Editing a minibinder against a bacterial acylphosphatase

The target is an acylphosphatase from bacteria: MDLERRQVFYSGRVQGVGFRYTTRKIANNYAVTGFVQNLPDGRVELNVEGTTEELQAFLQAIDERLANCIRSTAVDRRPPTGEFHTFRIRH

The starting binder is a 94-residue minibinder: SSEELIEEIREKLEEALERLKEKEKLSEEEAEEAEKRLKLLAEVSQDDPEAALALINEVFEDTDDPEEIYEDLIDIAQDFENRRVRDLREAAAQ

This is the structural model for those sequences.
Amino acid sequence: MDLERRQVFYSGRVQGVGFRYTTRKIANNYAVTGFVQNLPDGRVELNVEGTTEELQAFLQAIDERLANCIRSTAVDRRPPTGEFHTFRIRH
Amino acid sequence: SSEELIEEIREKLEEALERLKEKEKLSEEEAEEAEKRLKLLAEVSQDDPEAALALINEVFEDTDDPEEIYEDLIDIAQDFENRRVRDLREAAAQ
């Protein structure tokens, strides 16, 4: 019951602004694992696992820090896999 | 000016490389690869020098660990490269 997963797509001026680096630095403050990557269509994809409370706080911190570059956000709940042990930038 | 920003970027990247060489005892090949990758960051920074310098400064402020500085700078370089590829794709599709 403890592990949850979110898949998030960020649209806007989100590539070339340090979005992935900033997201990883934010993740260091939360008990979350997963990855963030740039998509060929210009979006940023985030896949993150953690407790409900950690996920909510983490996503809120991203929204607050990167509000100026995010035009829209699509969040989807996904089945957790437990496959991640750290949070990292995926290329 | 953009030229002054790019020169400041180059100076910080050279500092990152020097710190990495001192701590990690890199082989000649590893040092050349690291230098090549950091030069890519300087090149792609020309697309938005103010944004690039701000991120680079943040990396140096966040940690003194040369390996962490290097890895963070390489991640930023890829981010700017992805932006360059996207901008070129959009220009070609107009």
């Amino acid at each position: 019951m403890d592990l949850e997963r979110r898949q998030v797509f960020y649209s806007g001026r989100v590539q070339g602004v340090g979005f992935r680096y900033t997201t990883r630095k934010i993740a260091n403050n939360y008990a979350v694992t997963g990855f963030v990557q740039n998509l060929p269509d210009g979006r940023v994809e985030l896949n993150v696992e953690g407790t409900t409370e950690e996920l909510q706080a983490f996503l809120q911190a991203i929204d607050e820090r990167l509000a100026n570059c995010i035009r829209s956000t699509a969040v989807d709940r996904r089945p957790p896999t437990g496959e991640f042990h750290t949070f990292r930038i995926r290329h | 000016s953009s030229e002054e920003l790019i020169e400041e970027i180059r100076e910080k990247l050279e500092e990152a490389l020097e710190r990495l060489k001192e701590k990690e005892k890199l082989s000649e090949e590893e040092a050349e690869e690291a230098e090549k990758r950091l030069k890519l960051l300087a090149e792609v920074s020309q697309d938005d020098p103010e944004a690039a310098l701000a991120l680079i400064n943040e990396v140096f402020e966040d940690t003194d660990d040369p390996e962490e500085i290097y890895e963070d700078l390489i991640d930023i370089a890829q981010d700017f490269e992805n932006r360059r590829v996207r901008d070129l794709r959009e220009a070609a599709a107009q």

The site on the target combines a loop running through Gln15, Gly16, Val17 and Gly18 with a helix bearing Arg20, Tyr21, Arg24 and Lys25. Around them lie Asn38, the loop from Pro40 to Gly42, Arg65, Ile89 and His91. The binder faces this surface with its third and fourth helices. Every structure and every effect on binding described here comes from computation, not measurement.

1. What happens when D62W and F80H are made in the starting design? The variant scores below it. Binder Asp62, in helix 3, hydrogen-bonds to target Tyr21 and rests against Lys25, while binder Phe80, in helix 4, covers target Gly16. A bulky tryptophan and a more polar histidine may suit these spots less well, but the variant cannot be placed reliably on the target.

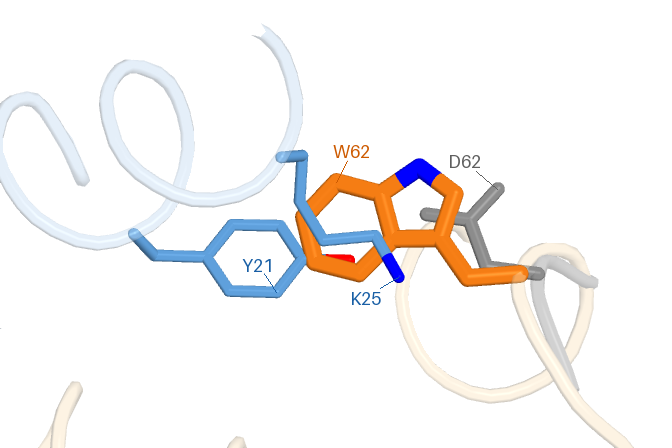
D62W is overlaid on the earlier pose near target Tyr21 and Lys25, with the old side chain gray, the new one orange and target residues blue. Throughout, dashed lines are the polar contacts of just the one model drawn; the text follows the consensus of the predictions, so the two can differ.

2. How do D79N and R89M, both in helix 4, fare? Predicted affinity falls. Binder Asp79 hydrogen-bonds to the backbone of target Gly16, Val17 and Gly18, and to Asn38; binder Arg89 bonds to the backbone of target Pro40. Asparagine gives up the charge that suits backbone NH groups, and methionine cannot replace arginine's hydrogen bond. No dependable pose shows which matters more.

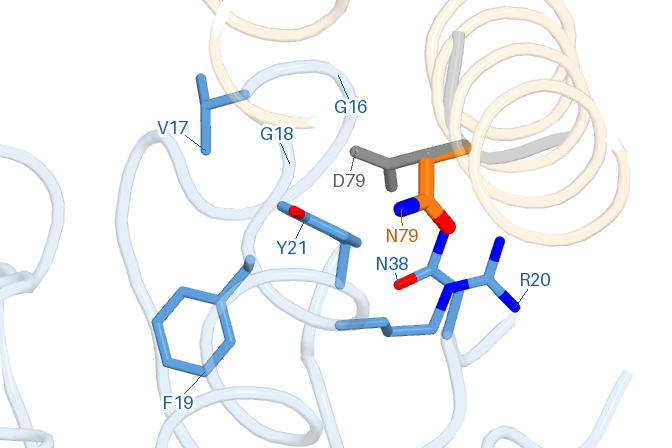
D79N, overlaid on the earlier pose, is shown with target Gly16 to Tyr21 and Asn38.

3. What about I76M with R89F? This pair is predicted to be damaging. Binder Ile76 lies against target Tyr21, and methionine trades its branched shape for a flexible one. Phenylalanine at binder position 89 cannot hydrogen-bond to target Pro40. Either could contribute, and the new contacts are uncertain.

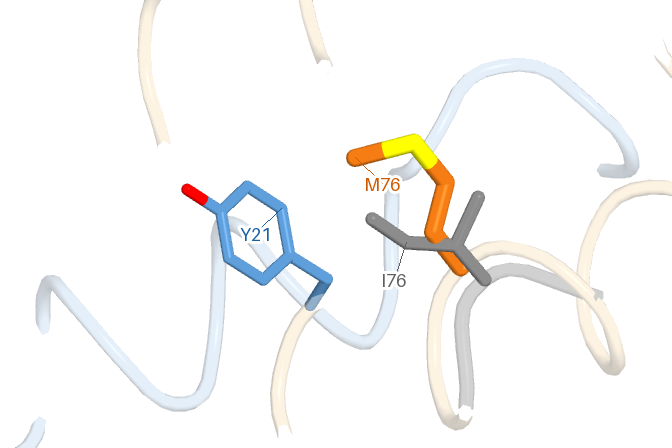
I76M is shown beside target Tyr21.

4. Do L55M in helix 3 and R86N in helix 4 change the ranking? The variant scores below the starting design. Binder Leu55 sits on target Gly18, and binder Arg86 on target Gly42. Glycines leave the backbone open to close packing, which a shorter asparagine might not reach, though the prediction offers no firm pose to confirm this.

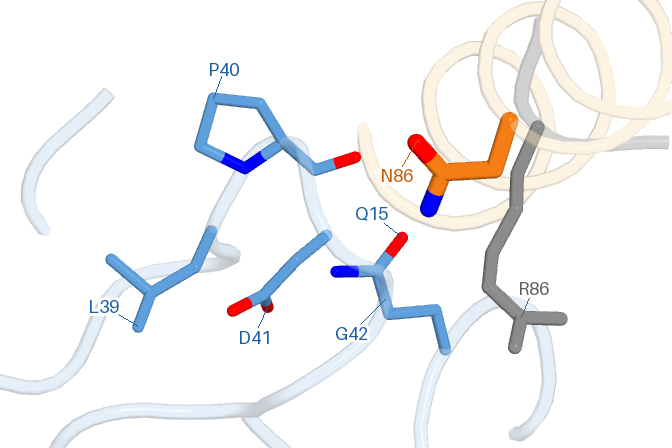
R86N is overlaid on the earlier pose near target Gln15 and Leu39 to Gly42.

5. Where do L55F and Q78N leave the design? Predicted affinity is lower. Phenylalanine puts a rigid ring where binder Leu55 meets target Gly18, and asparagine shortens binder Gln78, which touches and hydrogen-bonds to target His91. Crowding and lost reach are both plausible, but the binding arrangement is unresolved. The starting design remains the best design so far.

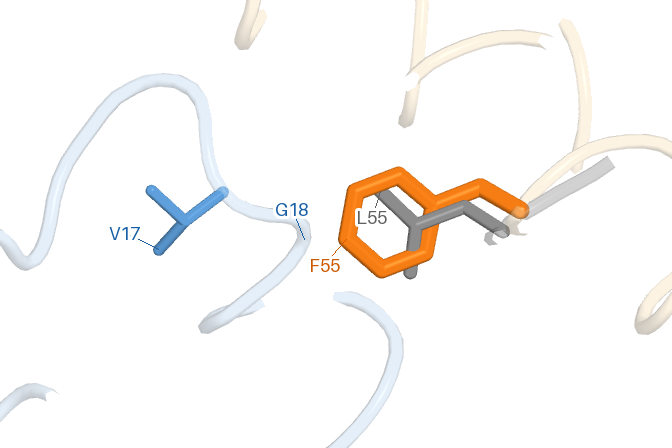
L55F is shown with target Val17 and Gly18.

6. What follows from A51N in helix 3 and N82D in helix 4? Predicted affinity rises sharply, and both edits are carried forward. Binder Asn82 only grazed target Gln15, Arg20 and Asn38, whereas Asp82 forms a salt bridge with Arg20 and a hydrogen bond with Asn38. Binder Asn51 brushes target Gly16 and Val17, where alanine made no lasting contact. Elsewhere, binder Asp72 gains a salt bridge to target Lys25 and binder Arg86 a bond to the backbone of target Asp41, while binder Arg83 loses its bond to target Gly16. The new charge pair at 82 is an appealing explanation, but neither edit is tested alone.

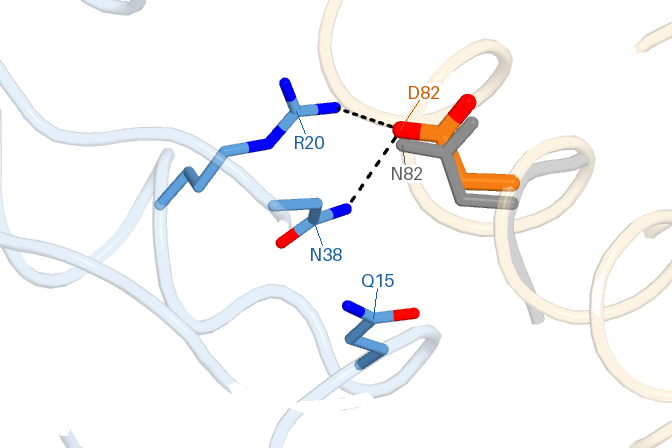
N82D is shown among target Gln15, Arg20 and Asn38.

7. What if D82N restores the asparagine, together with R83S? The variant scores far below the best design so far. Binder position 82 loses its bonds to target Arg20 and Asn38. Binder Arg83, although near the like charge of target Arg13, lay along Gln15 and Gly16 and bonded to the Gln15 backbone; serine hardly reaches them. Binder Asp79 picks up a salt bridge to target Arg20, but this and other new contacts apparently do not compensate.

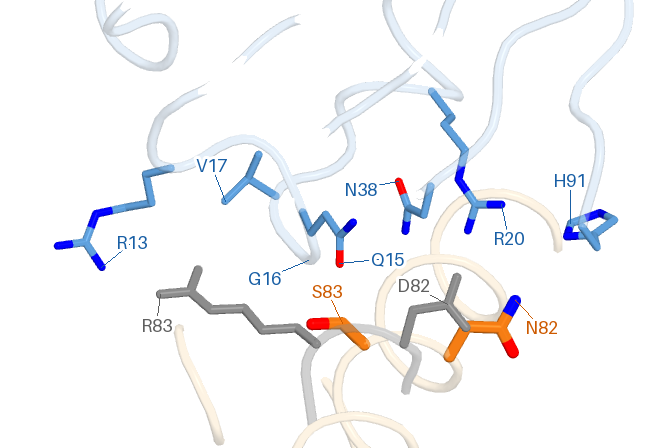
R83S and D82N are shown with target Arg13, Gln15, Gly16, Arg20 and Asn38.

8. How do the more hydrophobic side chains of N51L and D75W do? They are predicted to be very damaging together. Binder Leu51 now packs against target Val17, and binder Trp75 spreads over target Ile89, Arg90 and His91. However, the salt bridge from binder Asp75 to target Arg24 is gone, as is the bond from binder Arg86 to target Asp41. Added packing seems a poor exchange for these polar contacts.

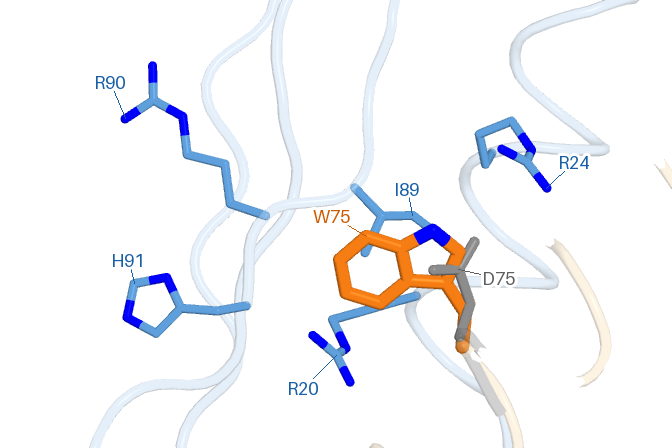
D75W is shown with target Arg20, Arg24, Ile89, Arg90 and His91.

9. What is the effect of D79Q with R89K? Predicted affinity falls steeply. Binder Arg89 by now only skims target Pro40, and lysine keeps its charge. Suspicion therefore rests more on binder Gln79, which is neutral and longer than the aspartate that fitted the target's Gly16 to Gly18 backbone. Without a trustworthy pose, this stays an inference.

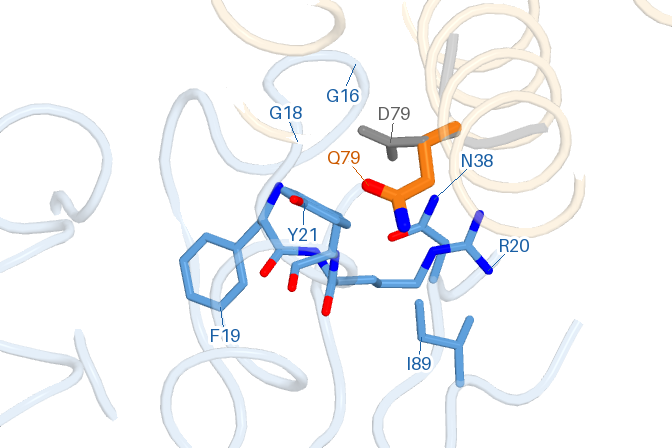
D79Q, overlaid on the earlier pose, is shown with target Gly16, Gly18, Arg20 and Asn38.

10. And the neighbouring edits Q78N and D79N? Predicted affinity is much lower, and the model finds no convincing placement. Binder Gln78 had rested on target His91, which a shorter side chain may miss. Binder Asn79 keeps aspartate's size, so if this edit is responsible, shape alone is not enough for the target's glycine-rich loop.

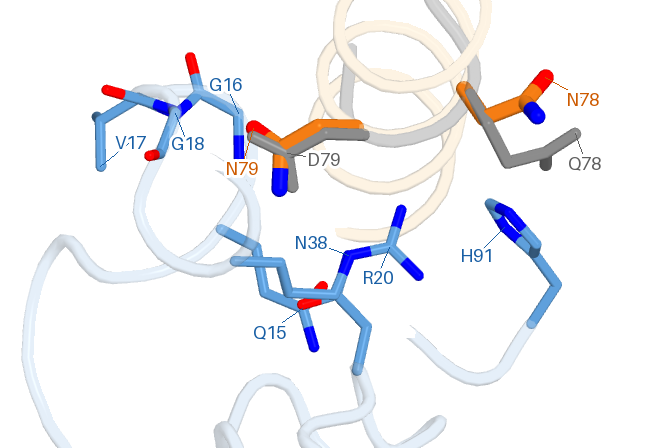
D79N and Q78N are overlaid on the earlier pose near target Gln15 to Gly18, Asn38 and His91.

11. How does the design respond to N51D and E68D? It scores well below the best design so far. Binder Glu68, in helix 4, forms a salt bridge with target Lys25 that the shorter aspartate may struggle to keep. Binder Asp51 adds a charge where asparagine lightly touched target Gly16 and Val17. The pose is too uncertain to test either idea.

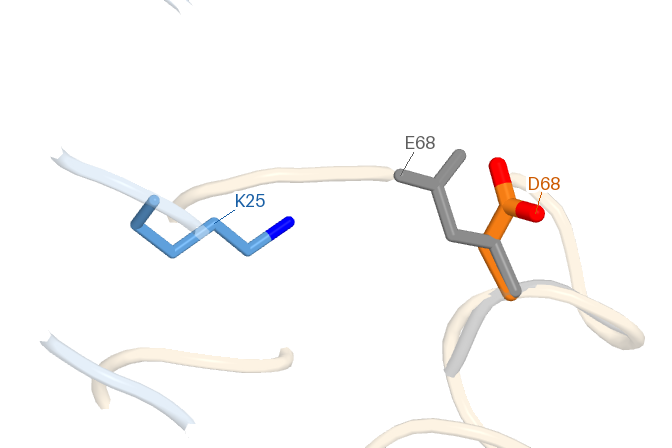
E68D is overlaid on the earlier pose beside target Lys25.

12. What do D72E and D75V bring? Predicted affinity falls a long way. Binder Asp72 lies on target Tyr21 and pairs with Arg24 and Lys25, while binder Asp75 pairs with Arg24 and touches Ile89. Glutamate keeps the charge but lengthens the reach, and valine cannot form a salt bridge. No reliable pose emerges, but as in step 8, removing the acid at 75 may be costly.

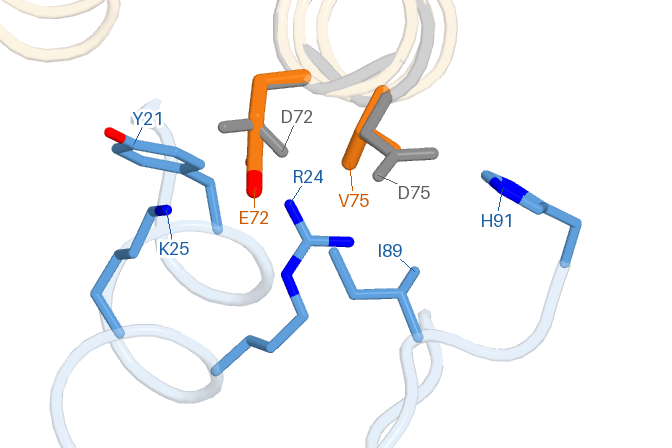
D72E and D75V, overlaid on the earlier pose, are shown with target Tyr21, Arg24, Lys25 and Ile89.

13. How about S45A in helix 2 with D72N? Predicted affinity is higher, and this variant becomes the best design so far. Binder position 45 makes no stable contact with the target as either residue. Binder Asn72 stays on target Tyr21 and replaces aspartate's salt bridges with a hydrogen bond to Arg24, while binder Glu58 gains a salt bridge to target Lys25. A charge at 72 thus appears dispensable. The contacts do not fully explain the gain, and alanine's preference for helices could play a part.

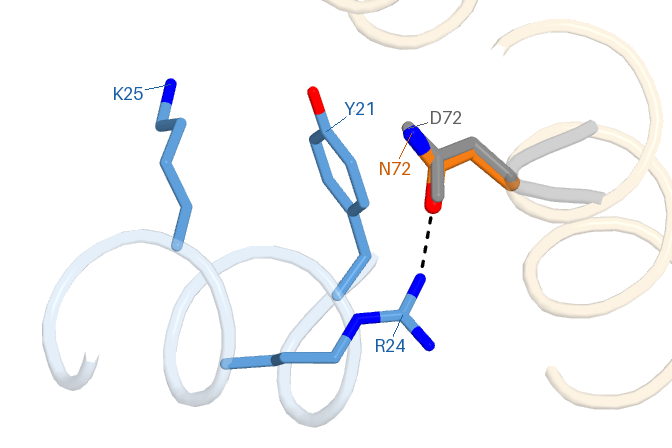
D72N is shown with target Tyr21, Arg24 and Lys25.

14. What comes of replacing two helix 4 arginines through R83L and R86Y? The pair is predicted to be strongly damaging. Binder Arg83 lay against target Arg13, Gln15 and Gly16, and binder Arg86 against target Asp41 and Gly42; neither replacement keeps a steady contact. The binder shifts, gaining a few contacts but drawing its Leu55 off target Gly18 and its Glu58 and Val59 off target Tyr21. The arginines may help hold the whole interface in register.

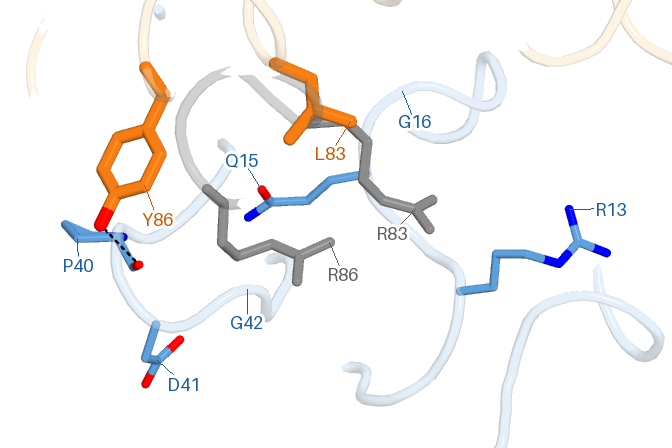
R83L and R86Y are shown with target Arg13, Gln15, Gly16 and Pro40 to Gly42.

15. What does D79N do when paired with R86P? Predicted affinity is far lower. Binder position 79 again loses the charge facing the target's Gly16 to Gly18 backbone. Proline removes the arginine that lay on target Asp41 and Gly42, and may also distort helix 4. The variant has no well-defined position on the target.

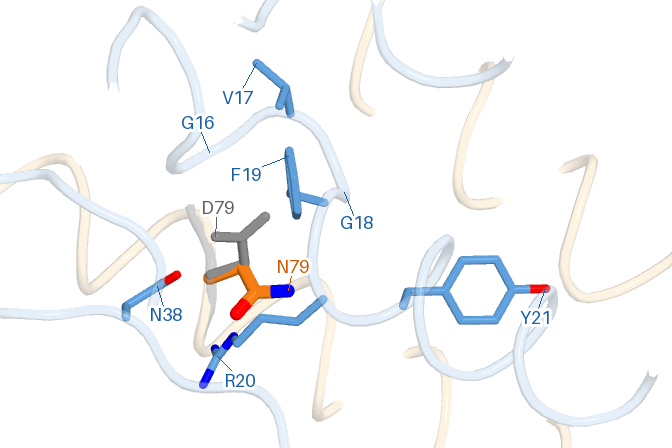
D79N is overlaid on the earlier pose near target Gly16 to Tyr21 and Asn38.

16. How do Q78E and D79Y compare with the best design so far? They score far below it, with no credible pose. Glutamate puts an acid at binder position 78, which faces target His91, while tyrosine brings a large ring where binder Asp79 nestled against the target's loop. An acid next door apparently cannot stand in for Asp79.

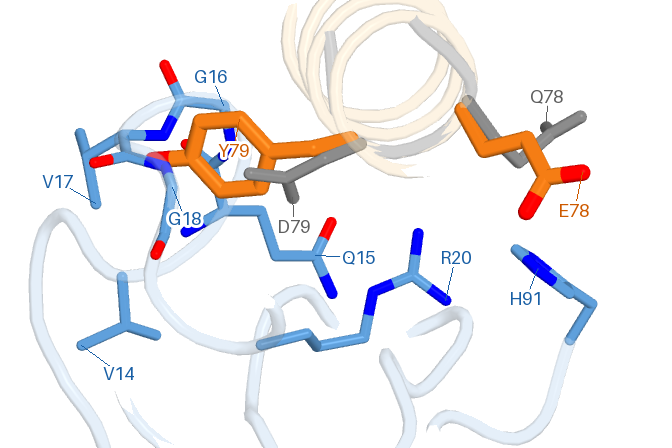
D79Y and Q78E, overlaid on the earlier pose, are shown with target Val14 to Gly18, Arg20 and His91.

The best design overall comes from step 13 and carries S45A, A51N, D72N and N82D. It scores far above the start, and its interface is predicted with confidence: SSEELIEEIREKLEEALERLKEKEKLSEEEAEEAEKRLKLLAEVAQDDPENALALINEVFEDTDDPEEIYENLIDIAQDFEDRRVRDLREAAAQ

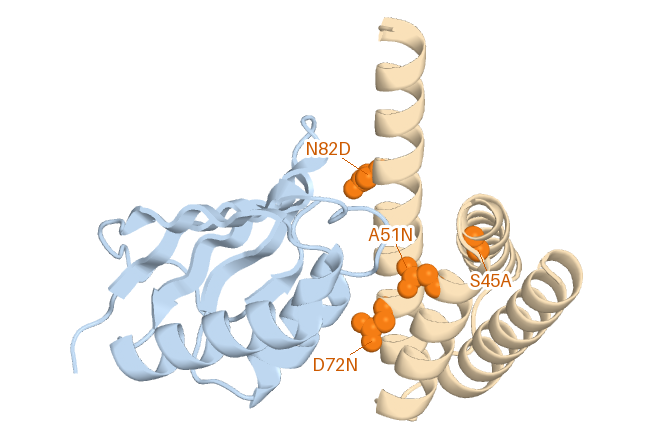
The final complex shows the target in pale blue and the binder in pale orange, with side chains that differ from the start as orange spheres.

For this target, the predictions favor well-placed acids on binder helix 4: Asp79 against the target's Gly16 to Gly18 backbone and Asn38, Asp82 against Arg20 and Asn38, and Asp75 against Arg24. Around target Tyr21, they favor hydrophobic packing from binder Val59 and Ile76, a neutral, polar Asn72, and the acids Glu58 and Asp62, which also pair with target Lys25. Binder Leu55 and Phe80 cover the target's loop glycines, Gln78 meets target His91, and the long Arg83 and Arg86 reach the loops around target Gln15 and Asp41.

The predictions argue against replacing Asp79, since every variant that does so scores lower, and against trading Asp75 or those arginines for hydrophobic side chains. Because all edits come in pairs, these preferences are better supported as a pattern than at any single position.